The target is a dinitrogenase iron-molybdenum cofactor biosynthesis domain-containing protein from Ignavibacteriota.

Target sequence: MKIAICSLSECKYSIIANSISETKYILIYDFIENKVIEKITNNFLNSPSSEIFCAQLLISKGISAVVCQNFEDNAKKLFDAANIQVIEDIQNMMV

Starting nanobody, numbered sequentially rather than by an antibody scheme: QVQLQESGGGLVQAGGSLRLSCAASGNLLDLLRMGWYRQAPGKEREFVAAIVLDFITGYADSVKGRFTISRDNAKNTVYLQMNSLKPEDTAVYYCASGKGKYWGQGTQVTVSS

In silico complex, binder last:
Amino acid sequence: MKIAICSLSECKYSIIANSISETKYILIYDFIENKVIEKITNNFLNSPSSEIFCAQLLISKGISAVVCQNFEDNAKKLFDAANIQVIEDIQNMMV
Amino acid sequence: QVQLQESGGGLVQAGGSLRLSCAASGNLLDLLRMGWYRQAPGKEREFVAAIVLDFITGYADSVKGRFTISRDNAKNTVYLQMNSLKPEDTAVYYCASGKGKYWGQGTQVTVSS
């Protein structure tokens, strides 16, 4: 099971990015093996189209879920259509 | 499709420690985000801590530095280590999956003065 993590560094213990457009790296994490198996540099950092381009790239990677602080509605619609679970609100894990 | 079973609650004196466990079973996708919530008598259920995978954690401000959430992905078990307990921590503690899609039955924690 492959999970995408929006990260500010190449280490899995880094800060989770605020959004896909602000993420420096996307880490592909194998949940069963408990390790990062791929590190993707975001070449569209802070671009207006970054979130959609990154979403389409991640869909092509065969991930089961994606982790970020926030997602735009259009990215969430793409992930939902691809049966990819969105995991958000990491710092605000309340109610 | 998901079953959650808490254990480890009890009576403890202020300043003491307890470790809660939540044994989880079911669809692995529904278990990626796990959390602890608590409800004191006459109050609304409140967030305590959450974990995504086995290393991405978040805490309520009232428990930061005292409580630690962890999990063992191989055993599908989530833990809450509660240190420096206060009377205001007295509540029923619930394990939850997702953002409260599935709930355990709760375990009572009572902290005496």

Every structure and binding effect described here is a computed prediction, not a measurement.

## Design 1: L53K/G58Y

For the L53K/G58Y variant, predicted affinity declines sharply from that of the starting nanobody, which remains the reference. In the binder's CDR2, Leu53 lies against target Ile3, Ile5, Tyr29 and Phe31, while Gly58 only grazes target Ile90 and Met93. The variant cannot be placed reliably on the target. A charged lysine would plausibly suit the hydrophobic patch poorly, but its effect cannot be separated from the tyrosine's.

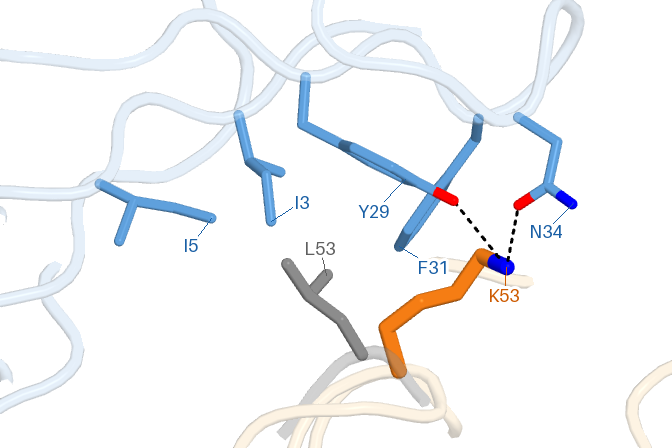
L53K, with the old side chain in gray, the new one in orange, and target Ile3, Ile5, Tyr29, Phe31 and Asn34 in blue. In every panel, a dashed line is a polar contact in that particular model; some don't hold up in repeat predictions, and the text doesn't count them.

## Design 2: L29M

In terms of predicted binding, L29M is neither a gain nor a loss, and is not kept. Like leucine, methionine at this CDR1 position touches target Met1 and Ser64 and forms a backbone hydrogen bond to target Gln85. Extra packing against that glutamine brings no evident benefit.

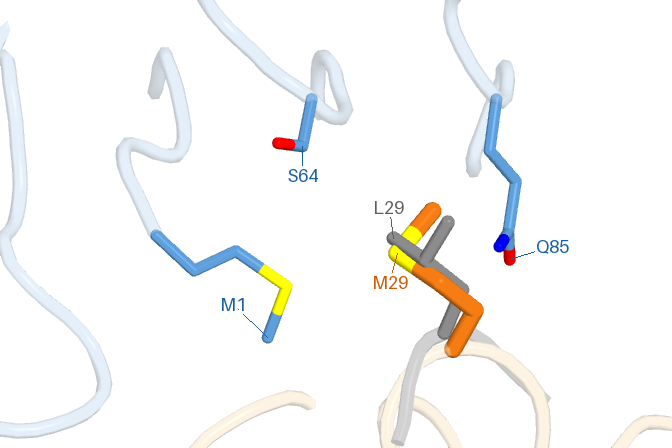
L29M beside target Met1, Ser64 and Gln85.

## Design 3: F55Y

F55Y in CDR2 produces modelled binding equivalent to that of the reference, which stands. The ring stays against target Ile5, Lys12 and Tyr13, exchanges target Tyr29 for Val95, and gains a hydrogen bond to the Lys12 backbone. Elsewhere, binder Asp54 gains a salt bridge to target Lys12, and packing on target Met93 shifts between binder residues. These gains and losses may cancel.

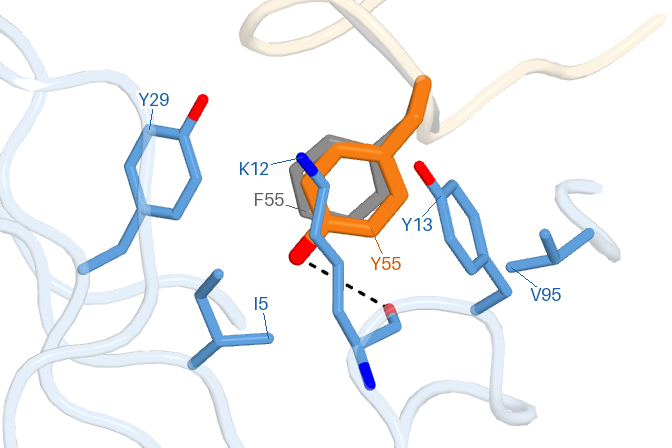
F55Y among target Ile5, Lys12, Tyr13, Tyr29 and Val95.

## Design 4: L28Q/F55W

The L28Q/F55W variant and the reference are predicted to bind about equally, so neither substitution is retained. In CDR1, Gln28 keeps leucine's contact with target Met1 but loses target Phe31. Binder Trp55 preserves phenylalanine's packing and adds a hydrogen bond to the target's Lys12 backbone, suggesting room for a larger ring but no need for one.

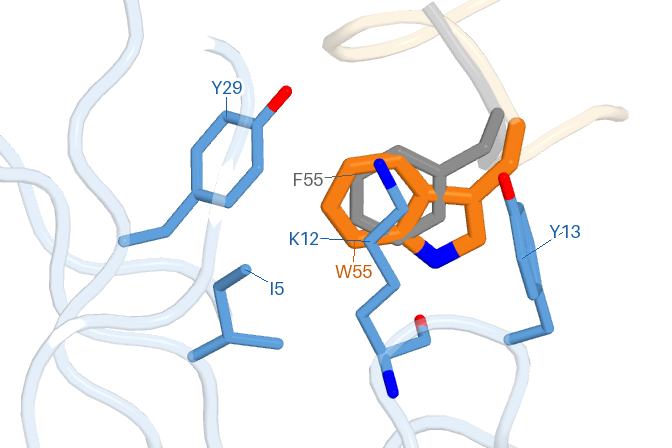
F55W with target Ile5, Lys12, Tyr13 and Tyr29.

## Design 5: L32P

The L32P variant is expected to associate less readily than the reference and is discarded. Leu32 in CDR1 rests on target Phe31 and Ile87, whereas the proline variant has no dependable modelled complex. Proline may both remove hydrophobic packing and distort the loop by restricting its backbone.

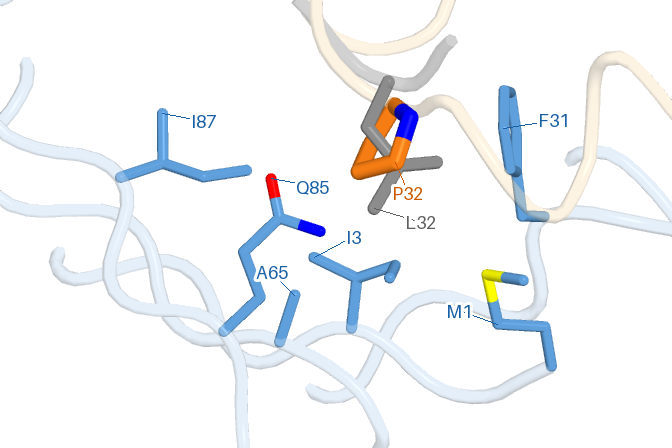
L32P near target Ile3, Phe31, Ala65 and Ile87.

## Design 6: L29F/D54P/F55I

For L29F/D54P/F55I, computed affinity holds steady, and the reference is unchanged. Binder Phe29 loses target Met1 but stays by Ser64 and Gln85. Binder Pro54 gives up aspartate's hydrogen bonds to target Tyr29 and Asn34, and binder Ile55 lies only against target Tyr13 and Ser14. In this combination, neither those bonds nor an aromatic ring at position 55 appears essential.

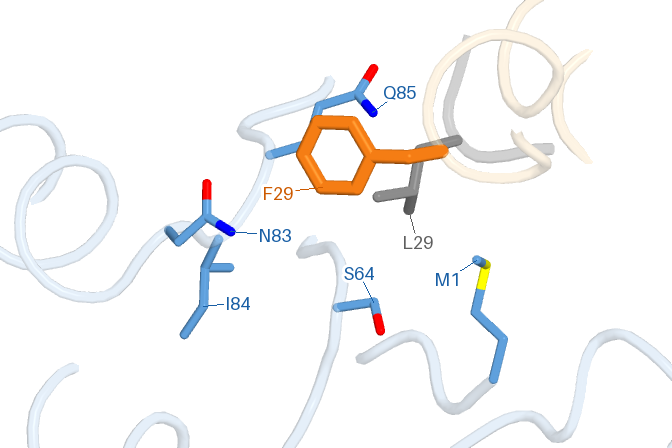
L29F beside target Met1, Ser64 and Gln85.

## Design 7: R33D

In predicted binding, R33D is level with the reference and is not adopted. Arg33 in CDR1 hydrogen-bonds to the backbone of target Glu88 and Asp89 and leans on target Met93; aspartate merely brushes target Ile87. Tolerance of this charge reversal suggests that the arginine contributes little overall.

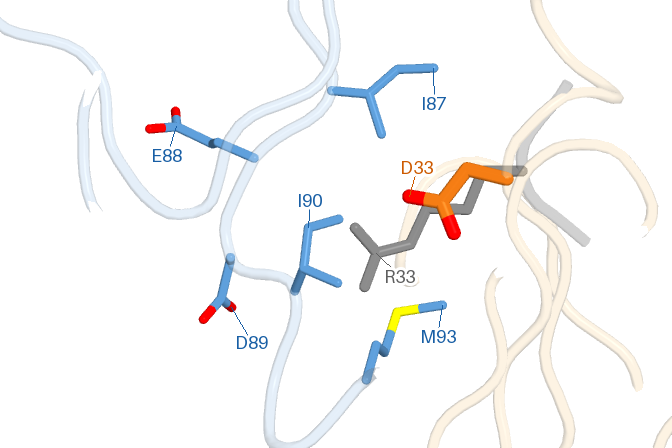
R33D with target Ile87, Glu88, Asp89 and Met93.

## Design 8: G58R

G58R in CDR2 produces tighter predicted binding, and this design becomes the reference. Where glycine scarcely reaches the target, arginine packs against target Gln91 and Met93 and hydrogen-bonds to the Gln91 backbone. Its long aliphatic stem and polar tip seem well matched to this loop. Other shifts may contribute: binder Arg33 and Tyr37 gain contact with target Val95, and binder Asp54 pairs with target Lys12, although binder Phe55 loses target Tyr29.

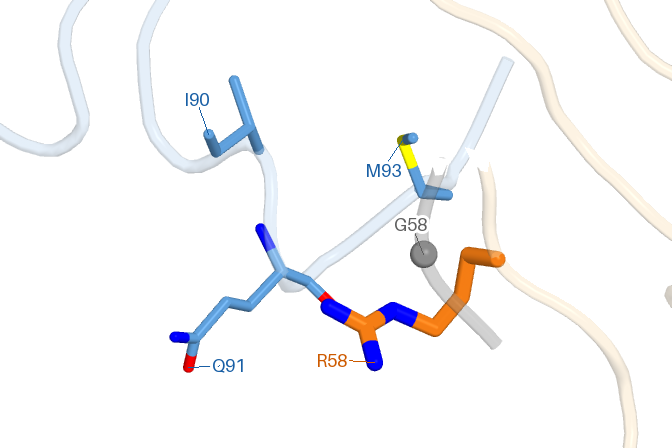
G58R alongside target Ile90, Gln91 and Met93.

## Design 9: R33I

Set against the new reference, the R33I variant is modelled to bind about the same and is not carried forward. Isoleucine gives up arginine's hydrogen bond to the target's Glu88 backbone, keeps target Val95 and adds target Ile87. Trading a polar contact for a nonpolar one again suggests a permissive position.

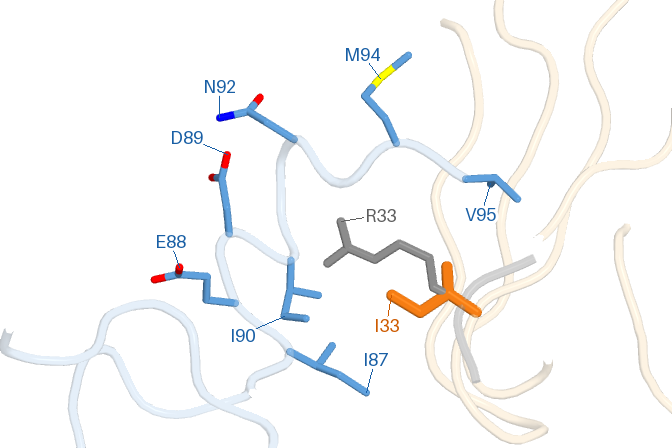
R33I near target Ile87, Glu88 and Val95.

## Design 10: R33I/V52L

The R33I/V52L variant is predicted to associate more readily than the reference and replaces it. In the outgoing reference, Val52 of CDR2 rests only on target Met93; the longer leucine also reaches Val67 and Ile87 in the target's strands. Binder Ile33 retains target Val95 without the bond to Glu88. Since R33I alone is neutral, the gain probably comes from leucine filling this hydrophobic site more fully, though it may depend on the pairing.

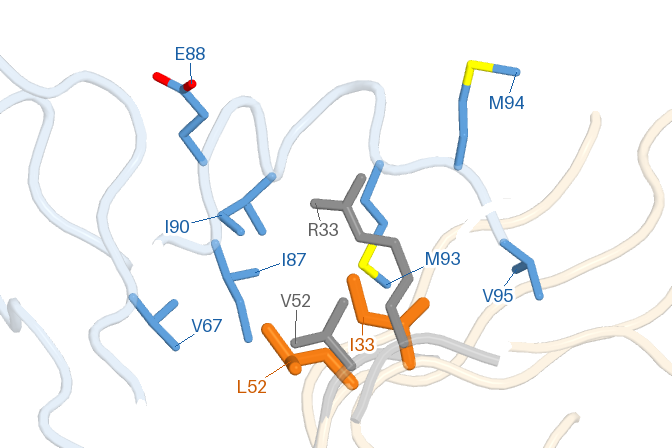
R33I/V52L with target Val67, Ile87, Met93 and Val95.

## Design 11: L32F/L52Y/F55D

For L32F/L52Y/F55D, predicted affinity falls steeply, and the design is dropped. No trustworthy bound arrangement emerges. In the reference, binder Leu32 and Leu52 share target Ile87, and binder Phe55 covers target Ile5, Lys12, Tyr13 and Tyr29. The bulkier rings may crowd the leucines' sites, and aspartate may bring charge against nonpolar surface, but no single cause is isolated.

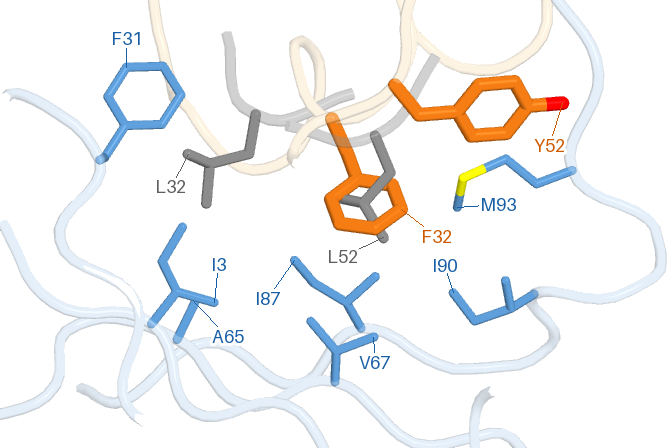
L32F/L52Y among target Ile3, Phe31, Val67, Ile87 and Met93.

## Design 12: L28T

In terms of computed binding, L28T is neither better nor worse than the reference, which stays. Threonine maintains leucine's contact with target Met1 and adds target Phe31, so a small polar side chain appears to serve equally well here.

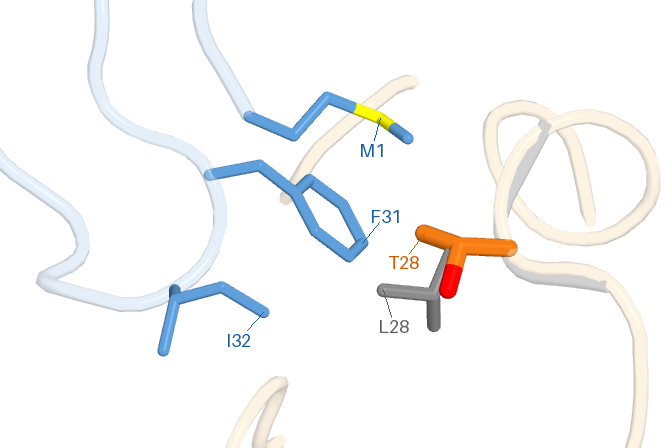
L28T beside target Met1, Phe31 and Ile32.

## Design 13: M34I/L53A/D54Y

M34I/L53A/D54Y produces looser predicted binding than the reference and is rejected. Position 34 in CDR1 remains marginal to the interface. Binder Ala53 still meets target Tyr29 and Phe31 but falls short of Ile3 and Ile5. Binder Tyr54 replaces a salt bridge to target Lys12 and hydrogen bonds to target Tyr29 and Asn34 with packing on Tyr29, Phe31 and Asn34. Because Design 6 tolerates losing the aspartate, the shortened residue 53 is the likelier cause.

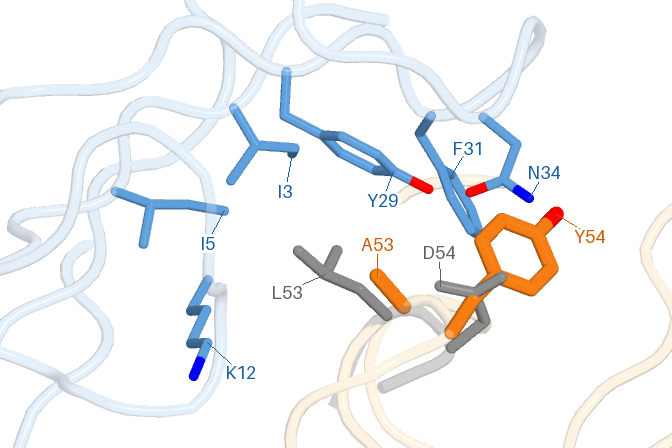
L53A/D54Y with target Ile3, Ile5, Lys12, Tyr29, Phe31 and Asn34.

## Design 14: L28M

The L28M variant and the reference are expected to bind alike, so leucine stays. Methionine touches target Met1 and Phe31, as threonine does, reinforcing the impression that added contact from this position matters little.

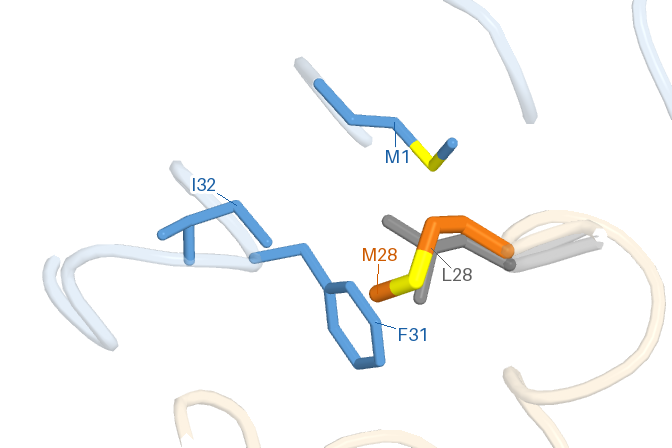
L28M near target Met1, Phe31 and Ile32.

## Design 15: M34L/D54A/G98H

The M34L/D54A/G98H variant is modelled to associate more readily and becomes the reference. Binder Ala54 relinquishes the polar bonds to target Lys12, Tyr29 and Asn34, while Leu34 in CDR1 and His98 in CDR3 only skim target Met94. These direct contacts do not explain the gain. A rearrangement at the target's C-terminus might, as binder Ile33 and Tyr37 switch from target Val95 to Met94, which binder Ala50 also engages. No substitution can be credited individually.

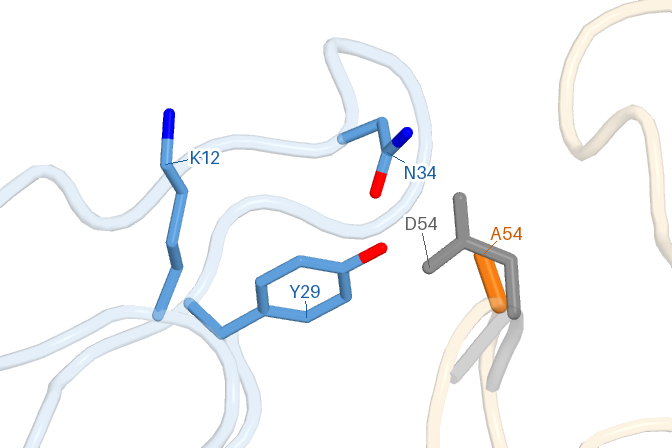
D54A beside target Lys12, Tyr29 and Asn34.

## Design 16: L52G

For L52G, computed affinity drops far below that of the reference, and leucine is retained. Glycine loses target Val67 and Ile87 and hardly reaches Met93. The neighbouring binder residues Leu53 and Phe55 both lose target Tyr29, and Phe55 also loses target Ile5. Binder Leu52 thus appears both to fill its own site and to hold CDR2 in position.

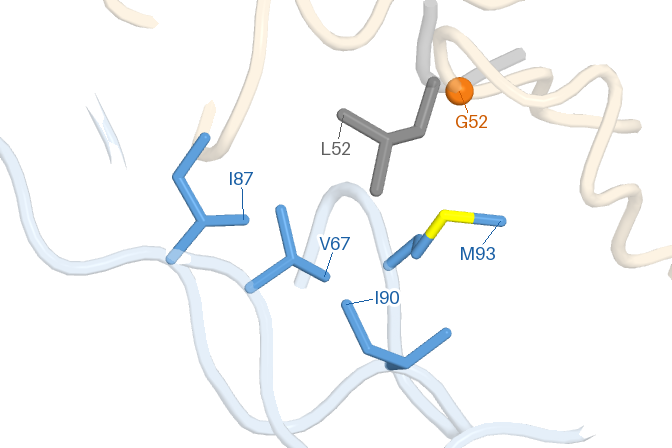
L52G with target Val67, Ile87, Ile90 and Met93.

## Design 17: I56G/T57E/S97A

In predicted binding, I56G/T57E/S97A is a large step backward from the reference and is not kept. Gly56 in CDR2 lacks isoleucine's packing against target Ile16, while binder Glu57 and Ala97 lose what were only glancing contacts. Binder Arg58 also loses its hydrogen bond to the target's Met93 backbone. Removing the isoleucine could loosen the loop, although the other substitutions may share responsibility.

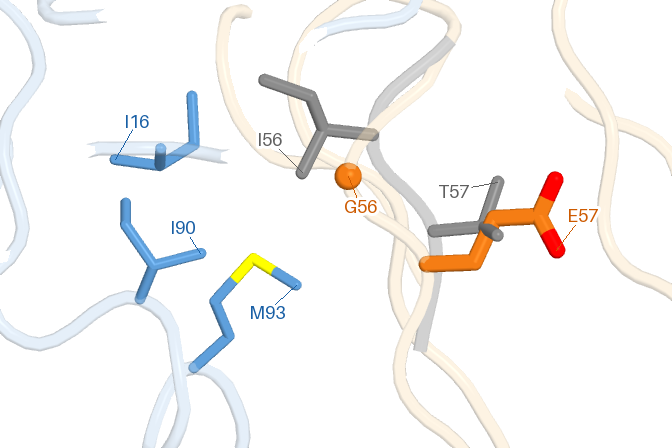
I56G/T57E near target Ile16, Ile90 and Met93.

## Design 18: L29N/T57W/R58D

L29N/T57W/R58D produces much looser modelled binding, leaving the reference in place. Binder Asn29 makes a backbone hydrogen bond to target Gln85 but loses packing on Met1 and Ser64, and binder Trp57 remains peripheral. Binder Asp58 forfeits arginine's contact with target Asn92 and its bond to the Met93 backbone. That loss fits the earlier benefit of G58R, though it is not isolated here.

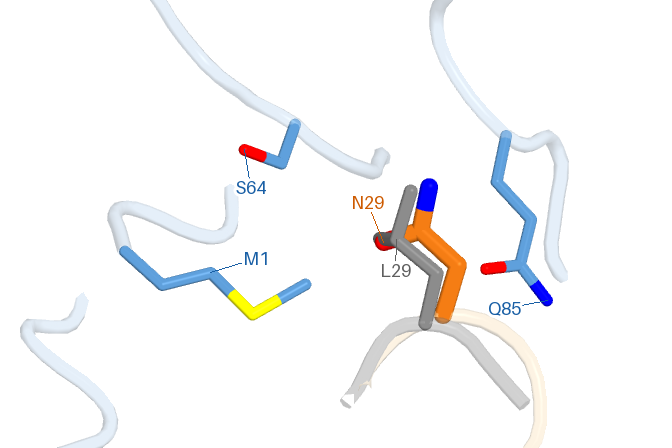
L29N beside target Met1, Ser64 and Gln85.

## Design 19: L28I/L53I

Compared with the reference, the L28I/L53I variant is predicted to bind more weakly and is set aside. Binder Ile28 adds target Phe31, a contact that accompanies neutral outcomes in earlier designs. Binder Ile53 keeps target Tyr29 and Phe31 but, like alanine, loses Ile3 and Ile5; binder Arg58 also loses its hydrogen bond. Position 53 is the more probable cause, suggesting that leucine's shape matters as well as its hydrophobicity.

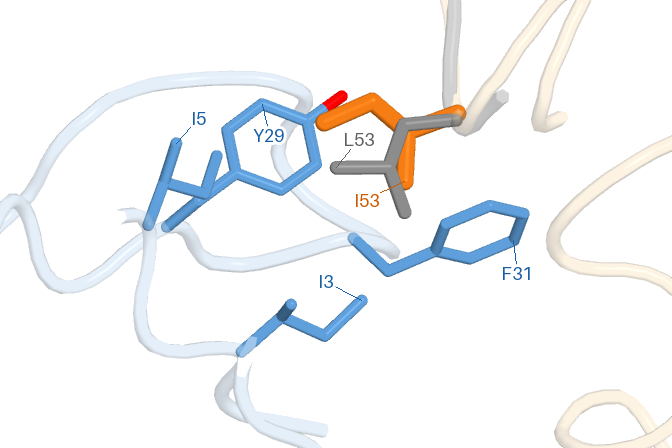
L53I among target Ile3, Ile5, Tyr29 and Phe31.

## The final design and the target's preferences

The best design overall is Design 15, which carries R33I/M34L/V52L/D54A/G58R/G98H. It is predicted to bind far better than the starting nanobody, and its interface is modelled with confidence.

Final sequence: QVQLQESGGGLVQAGGSLRLSCAASGNLLDLLILGWYRQAPGKEREFVAAILLAFITRYADSVKGRFTISRDNAKNTVYLQMNSLKPEDTAVYYCASHKGKYWGQGTQVTVSS

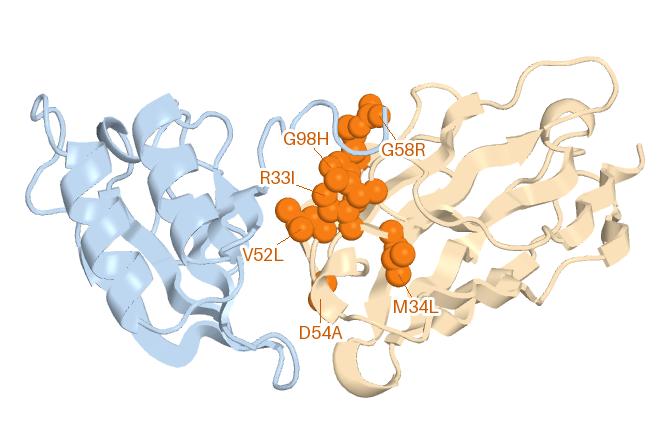
The final complex, with the target in pale blue, the binder in pale orange, and side chains that differ from the start as orange spheres.

The predictions favor a binder that covers the target's hydrophobic strands with well-fitted aliphatic side chains, chiefly from CDR2. Leucine is preferred at binder position 52, spanning target Val67, Ile87 and Met93, and at position 53, reaching target Ile3 and Ile5. Binder Leu32 and Ile56 appear to extend this surface, on less direct evidence. Arginine is favored at position 58, where it can both pack against the target's C-terminal loop and donate a hydrogen bond to its backbone.

Binder positions 28, 33 and 54 accept varied chemistry, while 29 and 55 tolerate several sizeable, mostly nonpolar residues. The predictions argue against glycine at 52 and proline at 32. Less certainly, because the substitutions occur in combination, they disfavor charged, small or beta-branched residues at 53, aromatic rings at 32 and 52, glycine at 56, and acidic residues at 55, 57 and 58.